Scientist: The target is a bacterial DUF6036 domain-containing protein: MQLNEDYREMLSALNDAGVEYLIVGAYALAAHGNPRATGDIDLLIRPSRENAERVWKALTAFRAPKSGILVDDFTLEDTVFQIGVAPRRIDLLTSITGVTFDQAWDSRKPIELDGLSVYVLGRKELIANKRAAGRPKDQADAAWLEGCEWD

The starting minibinder is: SPPNYPLILLKIKIGEKILKITVTIPNKYGSAGYVLDVPRLEEYTDEDVEEVAEEFFQKMKEAGNEVSEAEKELLRSMLKAFMLQ

Structure prediction before any mutation:
Amino acid sequence: MQLNEDYREMLSALNDAGVEYLIVGAYALAAHGNPRATGDIDLLIRPSRENAERVWKALTAFRAPKSGILVDDFTLEDTVFQIGVAPRRIDLLTSITGVTFDQAWDSRKPIELDGLSVYVLGRKELIANKRAAGRPKDQADAAWLEGCEWD
Amino acid sequence: SPPNYPLILLKIKIGEKILKITVTIPNKYGSAGYVLDVPRLEEYTDEDVEEVAEEFFQKMKEAGNEVSEAEKELLRSMLKAFMLQ
């Protein structure tokens, strides 16, 4: 899978800073065999003070504008961070529905994505997340993932 | 980021009655960021999105900060993605 250059730069910055994160959403679905994973990339980050400082370092290296936010914002569950990199968007999430960060982390699947070592949300956890989110497209994704288990 | 490379950060703090949307855009001094208070609704329209975007553009104008057409387009796209599901 060839990765958008901005996505690659962000993942590289997160890795260089030592951030604990996982790929979730569409790109995690692609890692589990759905060949149609395109669009925005979603990254679940550990909402700890230590990890927030590492995220801050990664955002600085990426040259994200930060004058309106604080390091401690990355420890908050009620907050969504979106980084627009035209024509695409990178989402940083401190939580996802149905799965705690520790559940996600303990079951993470290592992959290599365009030469980068990264982790994706495990299959069971991705199913749980999609079922809990509950939109029609999320239910379809969950059903697709459950079908792959039978294979 | 280069000045001609659109790069915007949104922080959306979800409160009980208000979304606090912080929009941060790079400028030559680092970056400029403003908080917009948006009523929390179950459903937003395209007009709601435009109202939020125009409030930010007005705050930038009042502060003497320029916003490129590419940055305006990116911000609208990001707000639509969050507000219009």

Colleague: All the structures and outcomes here are computed predictions, not measurements.

Scientist: Does S1→D + A81→L make the modelled binder stickier to the target?

Colleague: No, it is predicted to be less sticky, so the start remains the current lead. Aspartate in the binder's opening loop loses serine's faint touch on target R63, while leucine in helix 2 rests more fully against target R89. These contacts don't explain the drop.

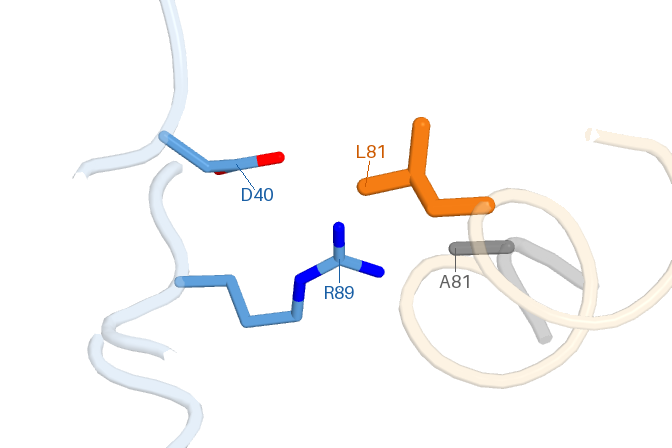
A81→L near target D40 and R89, with the old side chain gray, the new one orange and target residues blue. The close-ups each come from a single predicted structure, whose polar contacts are dashed; only those that persist from model to model count as bonds in the text.

Scientist: Would you expect S1→E + K13→R to loosen the binder's hold?

Colleague: No, the predicted hold is about unchanged. On strand 1, the binder's K13 only grazes target D78 and T79, whereas arginine lies against L76 and hydrogen-bonds to T79. Binder E1 has no lasting partner. Neither swap is kept.

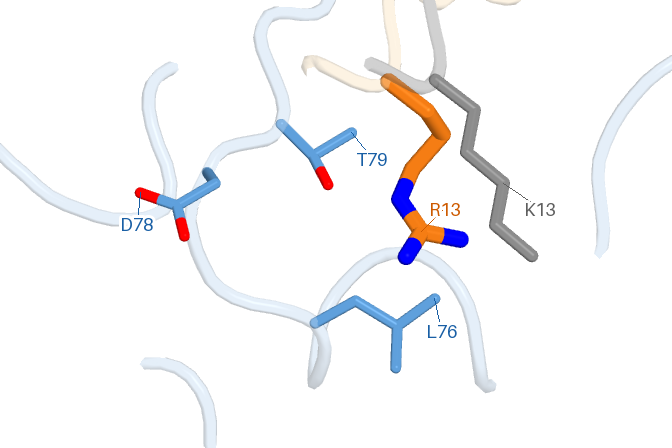
K13→R beside target L76, D78 and T79.

Scientist: Does the S1→N + M83→F variant show enhanced predicted affinity over the current lead?

Colleague: No, comparable, so it is set aside. Neither the loop asparagine nor the helix 2 phenylalanine engages the target steadily, and their predecessors offer little or no contact. Binder P6 and L9 slip off target A86 and P65, respectively, at no evident cost.

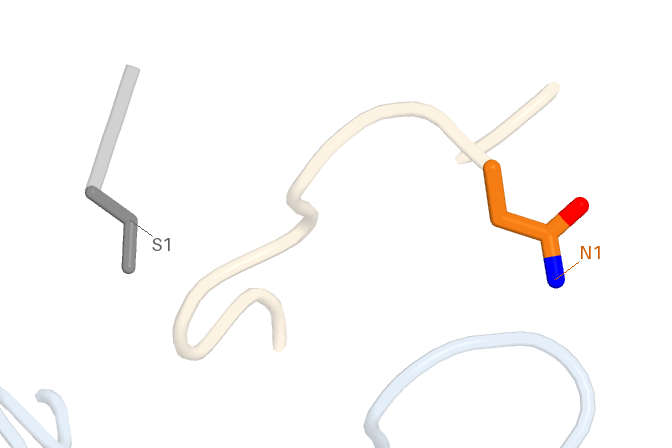
S1→N, with the old binder overlaid on the new pose and no target residue near enough to draw.

Scientist: Does predicted binding survive N4→K + L7→M intact?

Colleague: Yes, and it improves, making this the current lead. Binder N4 has no stable partner, but lysine forms salt bridges with the target's acidic D6 and E9 and leans on F62 and V85. On strand 1, binder L7 meets only target P65, while the longer, flexible methionine also reaches F62, R63, A64 and I83. Binder Y5 loses its hydrogen bond to target D6, and binder L9 leaves target P65. Either charge pairing or broader nonpolar contact could explain the gain.

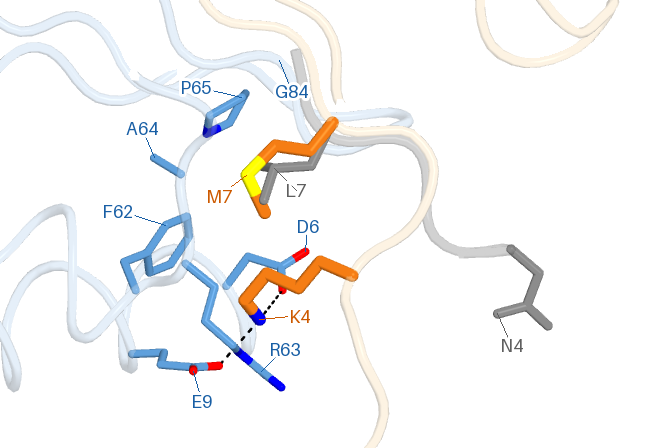
L7→M and N4→K among target D6, E9, F62, R63, A64 and P65.

Scientist: Does K4→R + I8→T make it stickier?

Colleague: No, less sticky in the prediction, and both swaps are dropped. Arginine keeps the salt bridges and adds hydrogen bonds to the target backbone, but sits near the target's likewise positive R63. Threonine preserves the backbone hydrogen bond to target G84, while binder M7 loses target R63 and A64. Repulsion, a disturbed methionine or a more polar strand might each contribute.

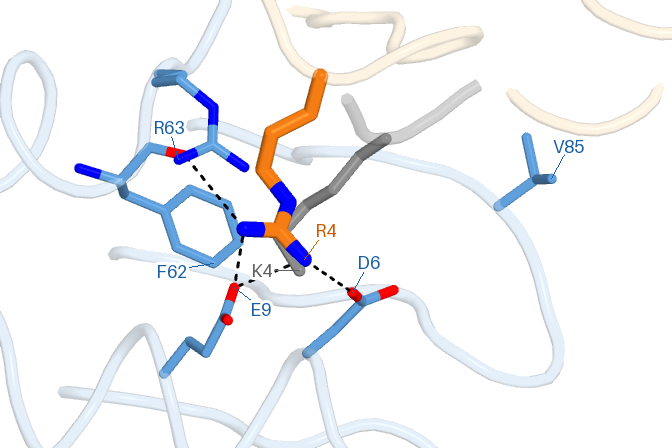
K4→R with target D6, E9, F62, R63 and V85.

Scientist: Would you expect I12→P + G33→T to loosen the hold?

Colleague: Yes, the predicted hold loosens greatly, so the current lead stays. Binder I12 touches target Q82 and makes a backbone hydrogen bond with V80. Proline, which lacks an amide hydrogen, loses both and merely brushes target D78. Threonine on strand 3 gains a hydrogen bond to target S67, and the binder shifts position. Broken strand pairing is a plausible cause.

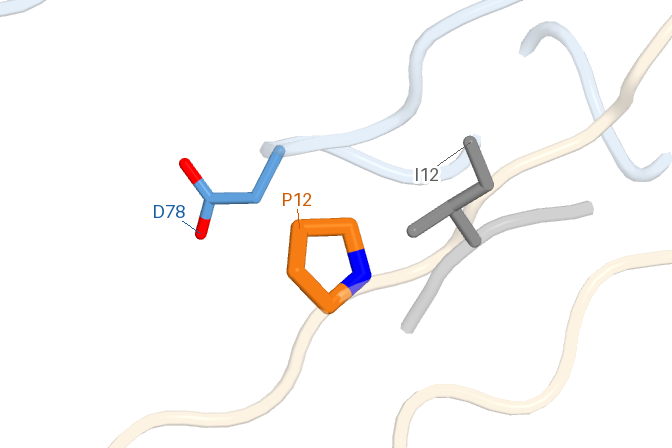
I12→P near target D78, with the old binder overlaid on the new pose.

Scientist: Does K13→Q + P26→I enhance affinity over the current lead?

Colleague: No, predicted affinity is diminished, and neither carries forward. Glutamine skims the target around D78 and T79 much as lysine does, and isoleucine on strand 2 sits on target P65 as proline does. Other contacts are traded, with binder K11 losing target T79, for example, but no clear cause emerges.

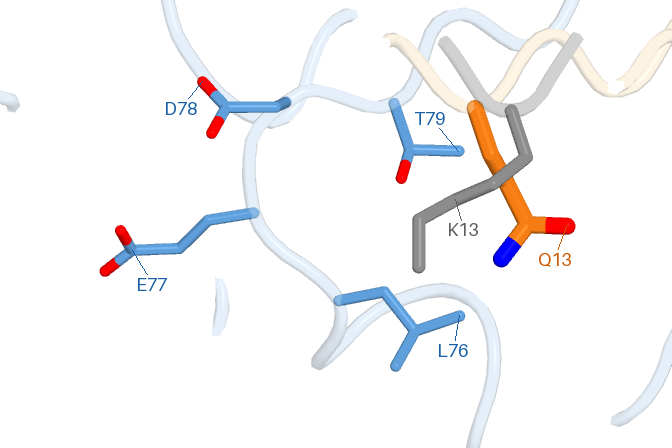
K13→Q beside target L76, E77, D78 and T79.

Scientist: Does binding survive K4→E + S31→E?

Colleague: Yes, it is predicted to stay intact, though the current lead is unchanged. Binder E4 gives up the salt bridges to target D6 and E9, as one expects of an acid. On strand 3, binder E31 retains serine's hold on target P65 and S67 and adds a hydrogen bond to the K66 backbone. Either the bridges matter little or this compensates.

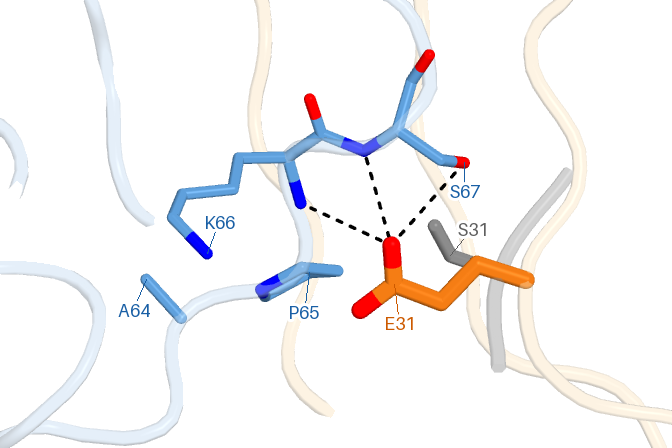
S31→E against target A64, P65, K66 and S67.

Scientist: Is the binder stickier with L9→D + K13→D?

Colleague: No, it is predicted to be far less sticky, and the pair is discarded. Binder L9 normally nestles against the target's nonpolar I69 and I83, while binder K13 hovers near the target's acidic E77 and D78. The variant cannot be placed reliably, so its contacts are unknown. Burying a charge at position 9 would probably be costly, and repulsion at 13 could add to it.

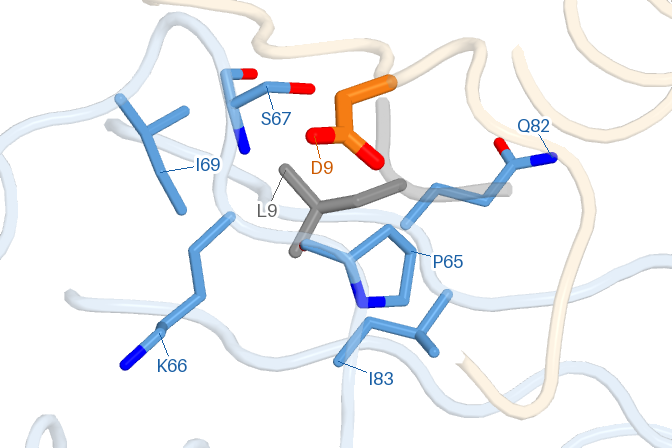
L9→D with target P65, I69, I83 and their neighbours.

Scientist: Would you expect P6→M + S31→N to loosen the hold?

Colleague: No, the computed hold is much the same, and the current lead stands. Methionine only grazes target G84 to A86, where proline rests on A86. Asparagine keeps just a hydrogen bond from its backbone to target S67, suggesting that serine's other contacts with that loop are dispensable.

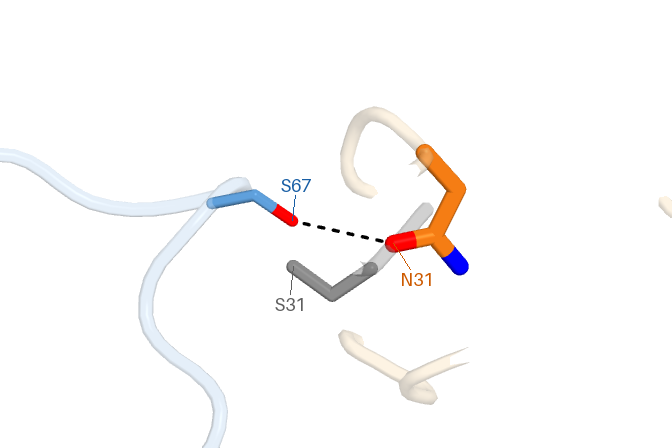
S31→N near target S67, with the old binder overlaid on the new pose.

Scientist: Does the L10→N + M78→V variant show enhanced affinity?

Colleague: No, predicted affinity is greatly diminished, so neither stays. From helix 2, binder M78 lies across target Q82, I83 and G84, and the shorter valine loses that contact. Binder N10 keeps the backbone hydrogen bond to target Q82, though asparagine generally suits strands less well than leucine. Lost helix packing may be responsible, but the trial doesn't separate the swaps.

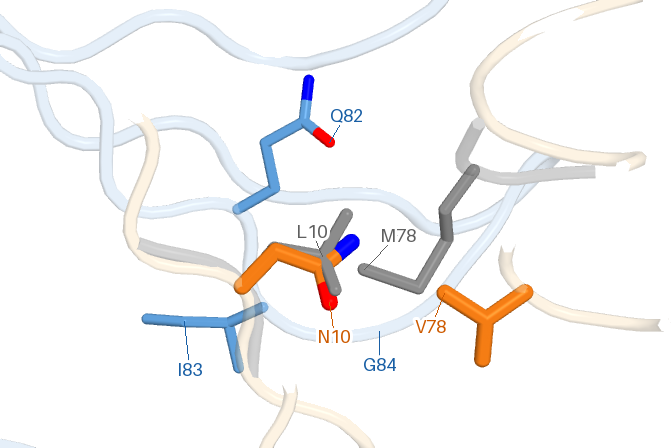
L10→N and M78→V beside target Q82, I83 and G84.

Scientist: Does binding come through M7→E + K11→Q intact?

Colleague: No, predicted binding weakens sharply, and the current lead remains. Glutamate abandons methionine's largely nonpolar patch, only brushing target P65 and S67. Glutamine still touches target D73, T79 and F81, but loses I69 and lysine's salt bridge to D73. The backbone bond between binder I8 and target G84 also goes, so strand 1 seems to lose both pairing and side-chain support.

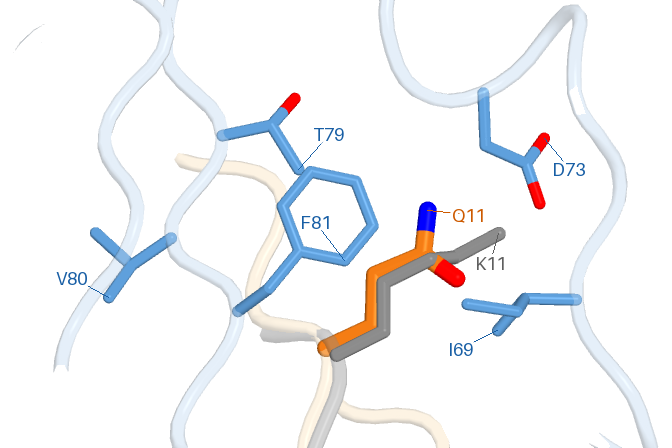
K11→Q among target I69, D73, T79, V80 and F81.

Scientist: Does L10→V + T24→S make the binder stickier?

Colleague: Yes, stickier by prediction, and this becomes the current lead. Valine, a branched residue well suited to strands, keeps the backbone bond to target Q82 and now also presses against it. On strand 2, serine trades threonine's hydrogen bond to the target's G68 backbone for bonds to the backbone of K66 and S67. Binder P6 gains a backbone bond to target A86, and binder L9 regains target P65, though binder M78 leaves target I83. Either swap could underlie the apparently closer fit.

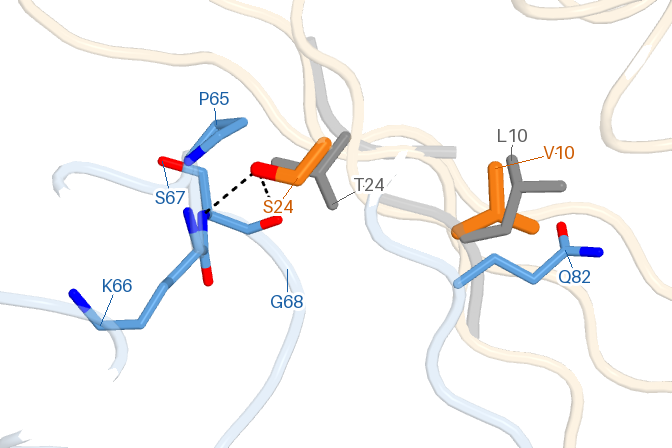
T24→S and L10→V with target P65, K66, S67, G68 and Q82.

Scientist: Would you expect K4→R + T22→F to loosen that hold?

Colleague: Yes, the modelled hold loosens greatly, so both are rejected. Arginine adds a salt bridge to target E5 but leaves F62 and V85. On strand 2, binder T22 touches target G68 and I69, whereas bulky phenylalanine meets only G68. The backbone bond to target A86 and valine's packing against target Q82 also disappear. Extra charge pairing apparently cannot offset a poorer fit.

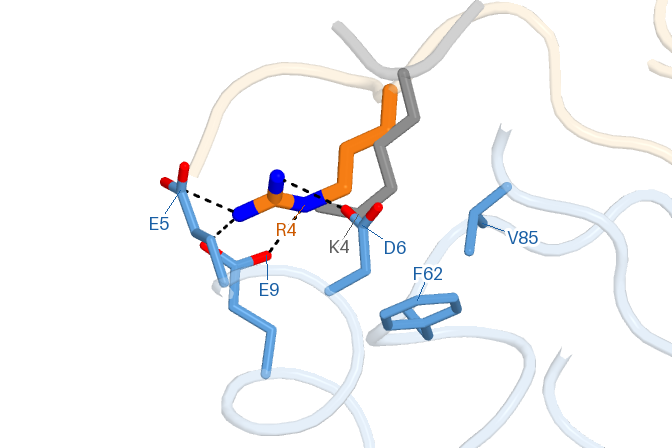
K4→R near target E5, D6, E9, F62 and V85.

Scientist: Is affinity enhanced in the K4→W + M78→L variant?

Colleague: No, it is predicted to be comparable, and neither is adopted. Tryptophan holds none of lysine's contacts, and binder P6 lets go of target A86. Leucine keeps methionine's contacts with target Q82 and G84 and adds R89. Unlike valine, it seems long enough to reach from the helix.

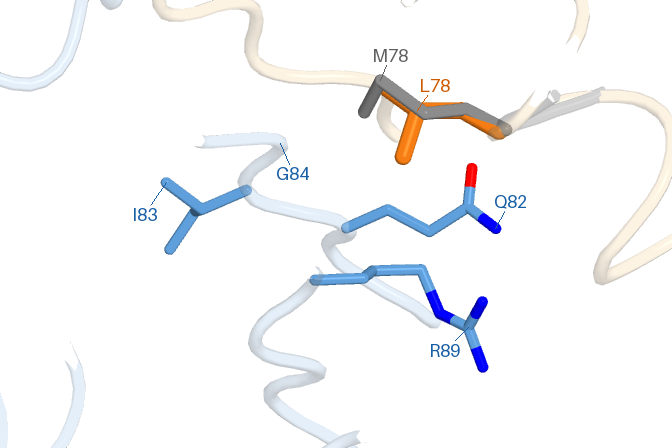
M78→L against target Q82, I83, G84 and R89.

Scientist: Does binding survive T22→S + S24→D?

Colleague: Yes, intact in the prediction, which leaves the current lead in place. The smaller binder S22 falls away from target G68 and I69. Binder D24 still lies against target P65 and K66, with its hydrogen bonds now going to the backbone of S67 and G68. That loop appears to accept more than one short polar partner.

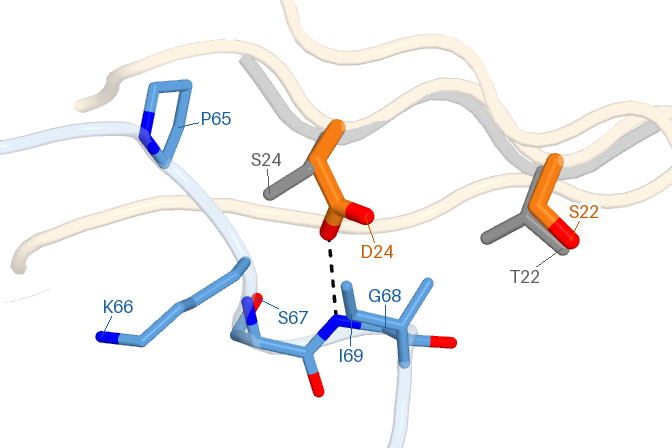
S24→D and T22→S along target P65 to I69.

Scientist: Does K4→E + K13→Q make it stickier?

Colleague: No, about equally sticky as computed, so neither is retained. Glutamate again loses the salt bridges to target D6 and E9, and glutamine only skims target L76, where lysine rests. With no obvious compensation, this suggests that neither of these binder lysines is essential.

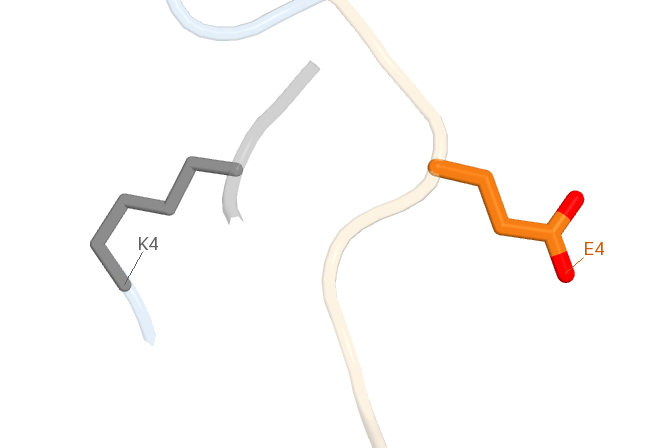
K4→E, with the old binder overlaid on the new pose and no target residue near enough to draw.

Scientist: Would you expect T22→L + F82→Y to loosen the hold?

Colleague: Yes, it is predicted to loosen, and the pair is dropped. Leucine extends threonine's contact across target P65 to I69, and tyrosine in helix 2 turns a faint touch on target Q82 into a hydrogen bond. Binder K4 and P6 lose target V85 and A86, but other trials tolerate those losses, so the cause is unclear.

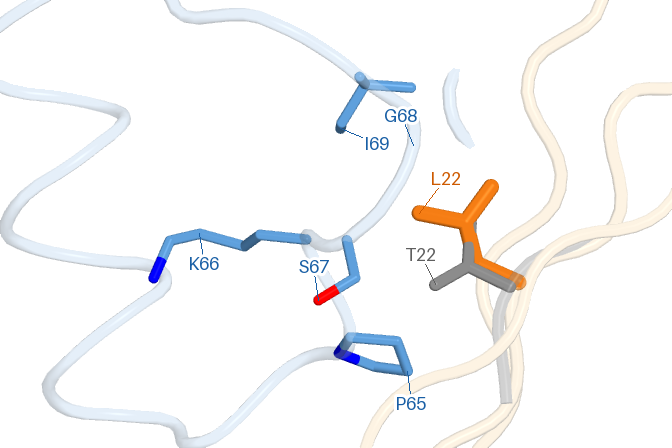
T22→L along target P65 to I69, with the old binder overlaid on the new pose.

Scientist: Which design ranks highest overall?

Colleague: The one carrying N4→K + L7→M + L10→V + T24→S, which has a confidently modelled interface and is predicted to bind far better than the start: SPPKYPMILVKIKIGEKILKITVSIPNKYGSAGYVLDVPRLEEYTDEDVEEVAEEFFQKMKEAGNEVSEAEKELLRSMLKAFMLQ

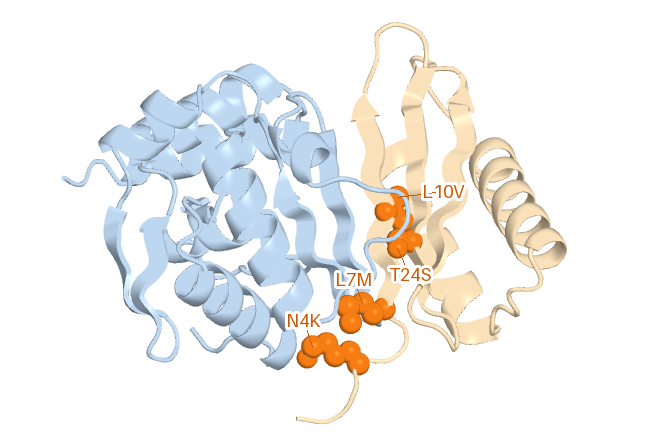
The final complex, with the target pale blue, the binder pale orange and side chains that differ from the start as orange spheres.

Scientist: What does this target want from a binder?

Colleague: The predictions favor a paired strand, with binder I8, V10, I12 and I14 bonding backbone to backbone with target G84, Q82, V80 and D78. Side-chain preferences are inferences, because the swaps come in pairs. On the binder, they point to flexible, nonpolar methionine at 7 and leucine at 9 to cover the target's F62, P65, I69 and I83, strand-friendly valine at 10, and lysine at 11 facing target D73.

Beside that strand, they favor a short polar residue at binder position 24 for the target's P65 to G68 loop, a small one at 22, and methionine or leucine at 78 to reach target Q82 and G84. Binder positions 4, 13 and 31 accept several residues, although both variants with arginine at 4 fare worse. The predictions argue against acids at 7 or 9, proline at 12, bulk at 22, and asparagine at 10 combined with a short side chain at 78.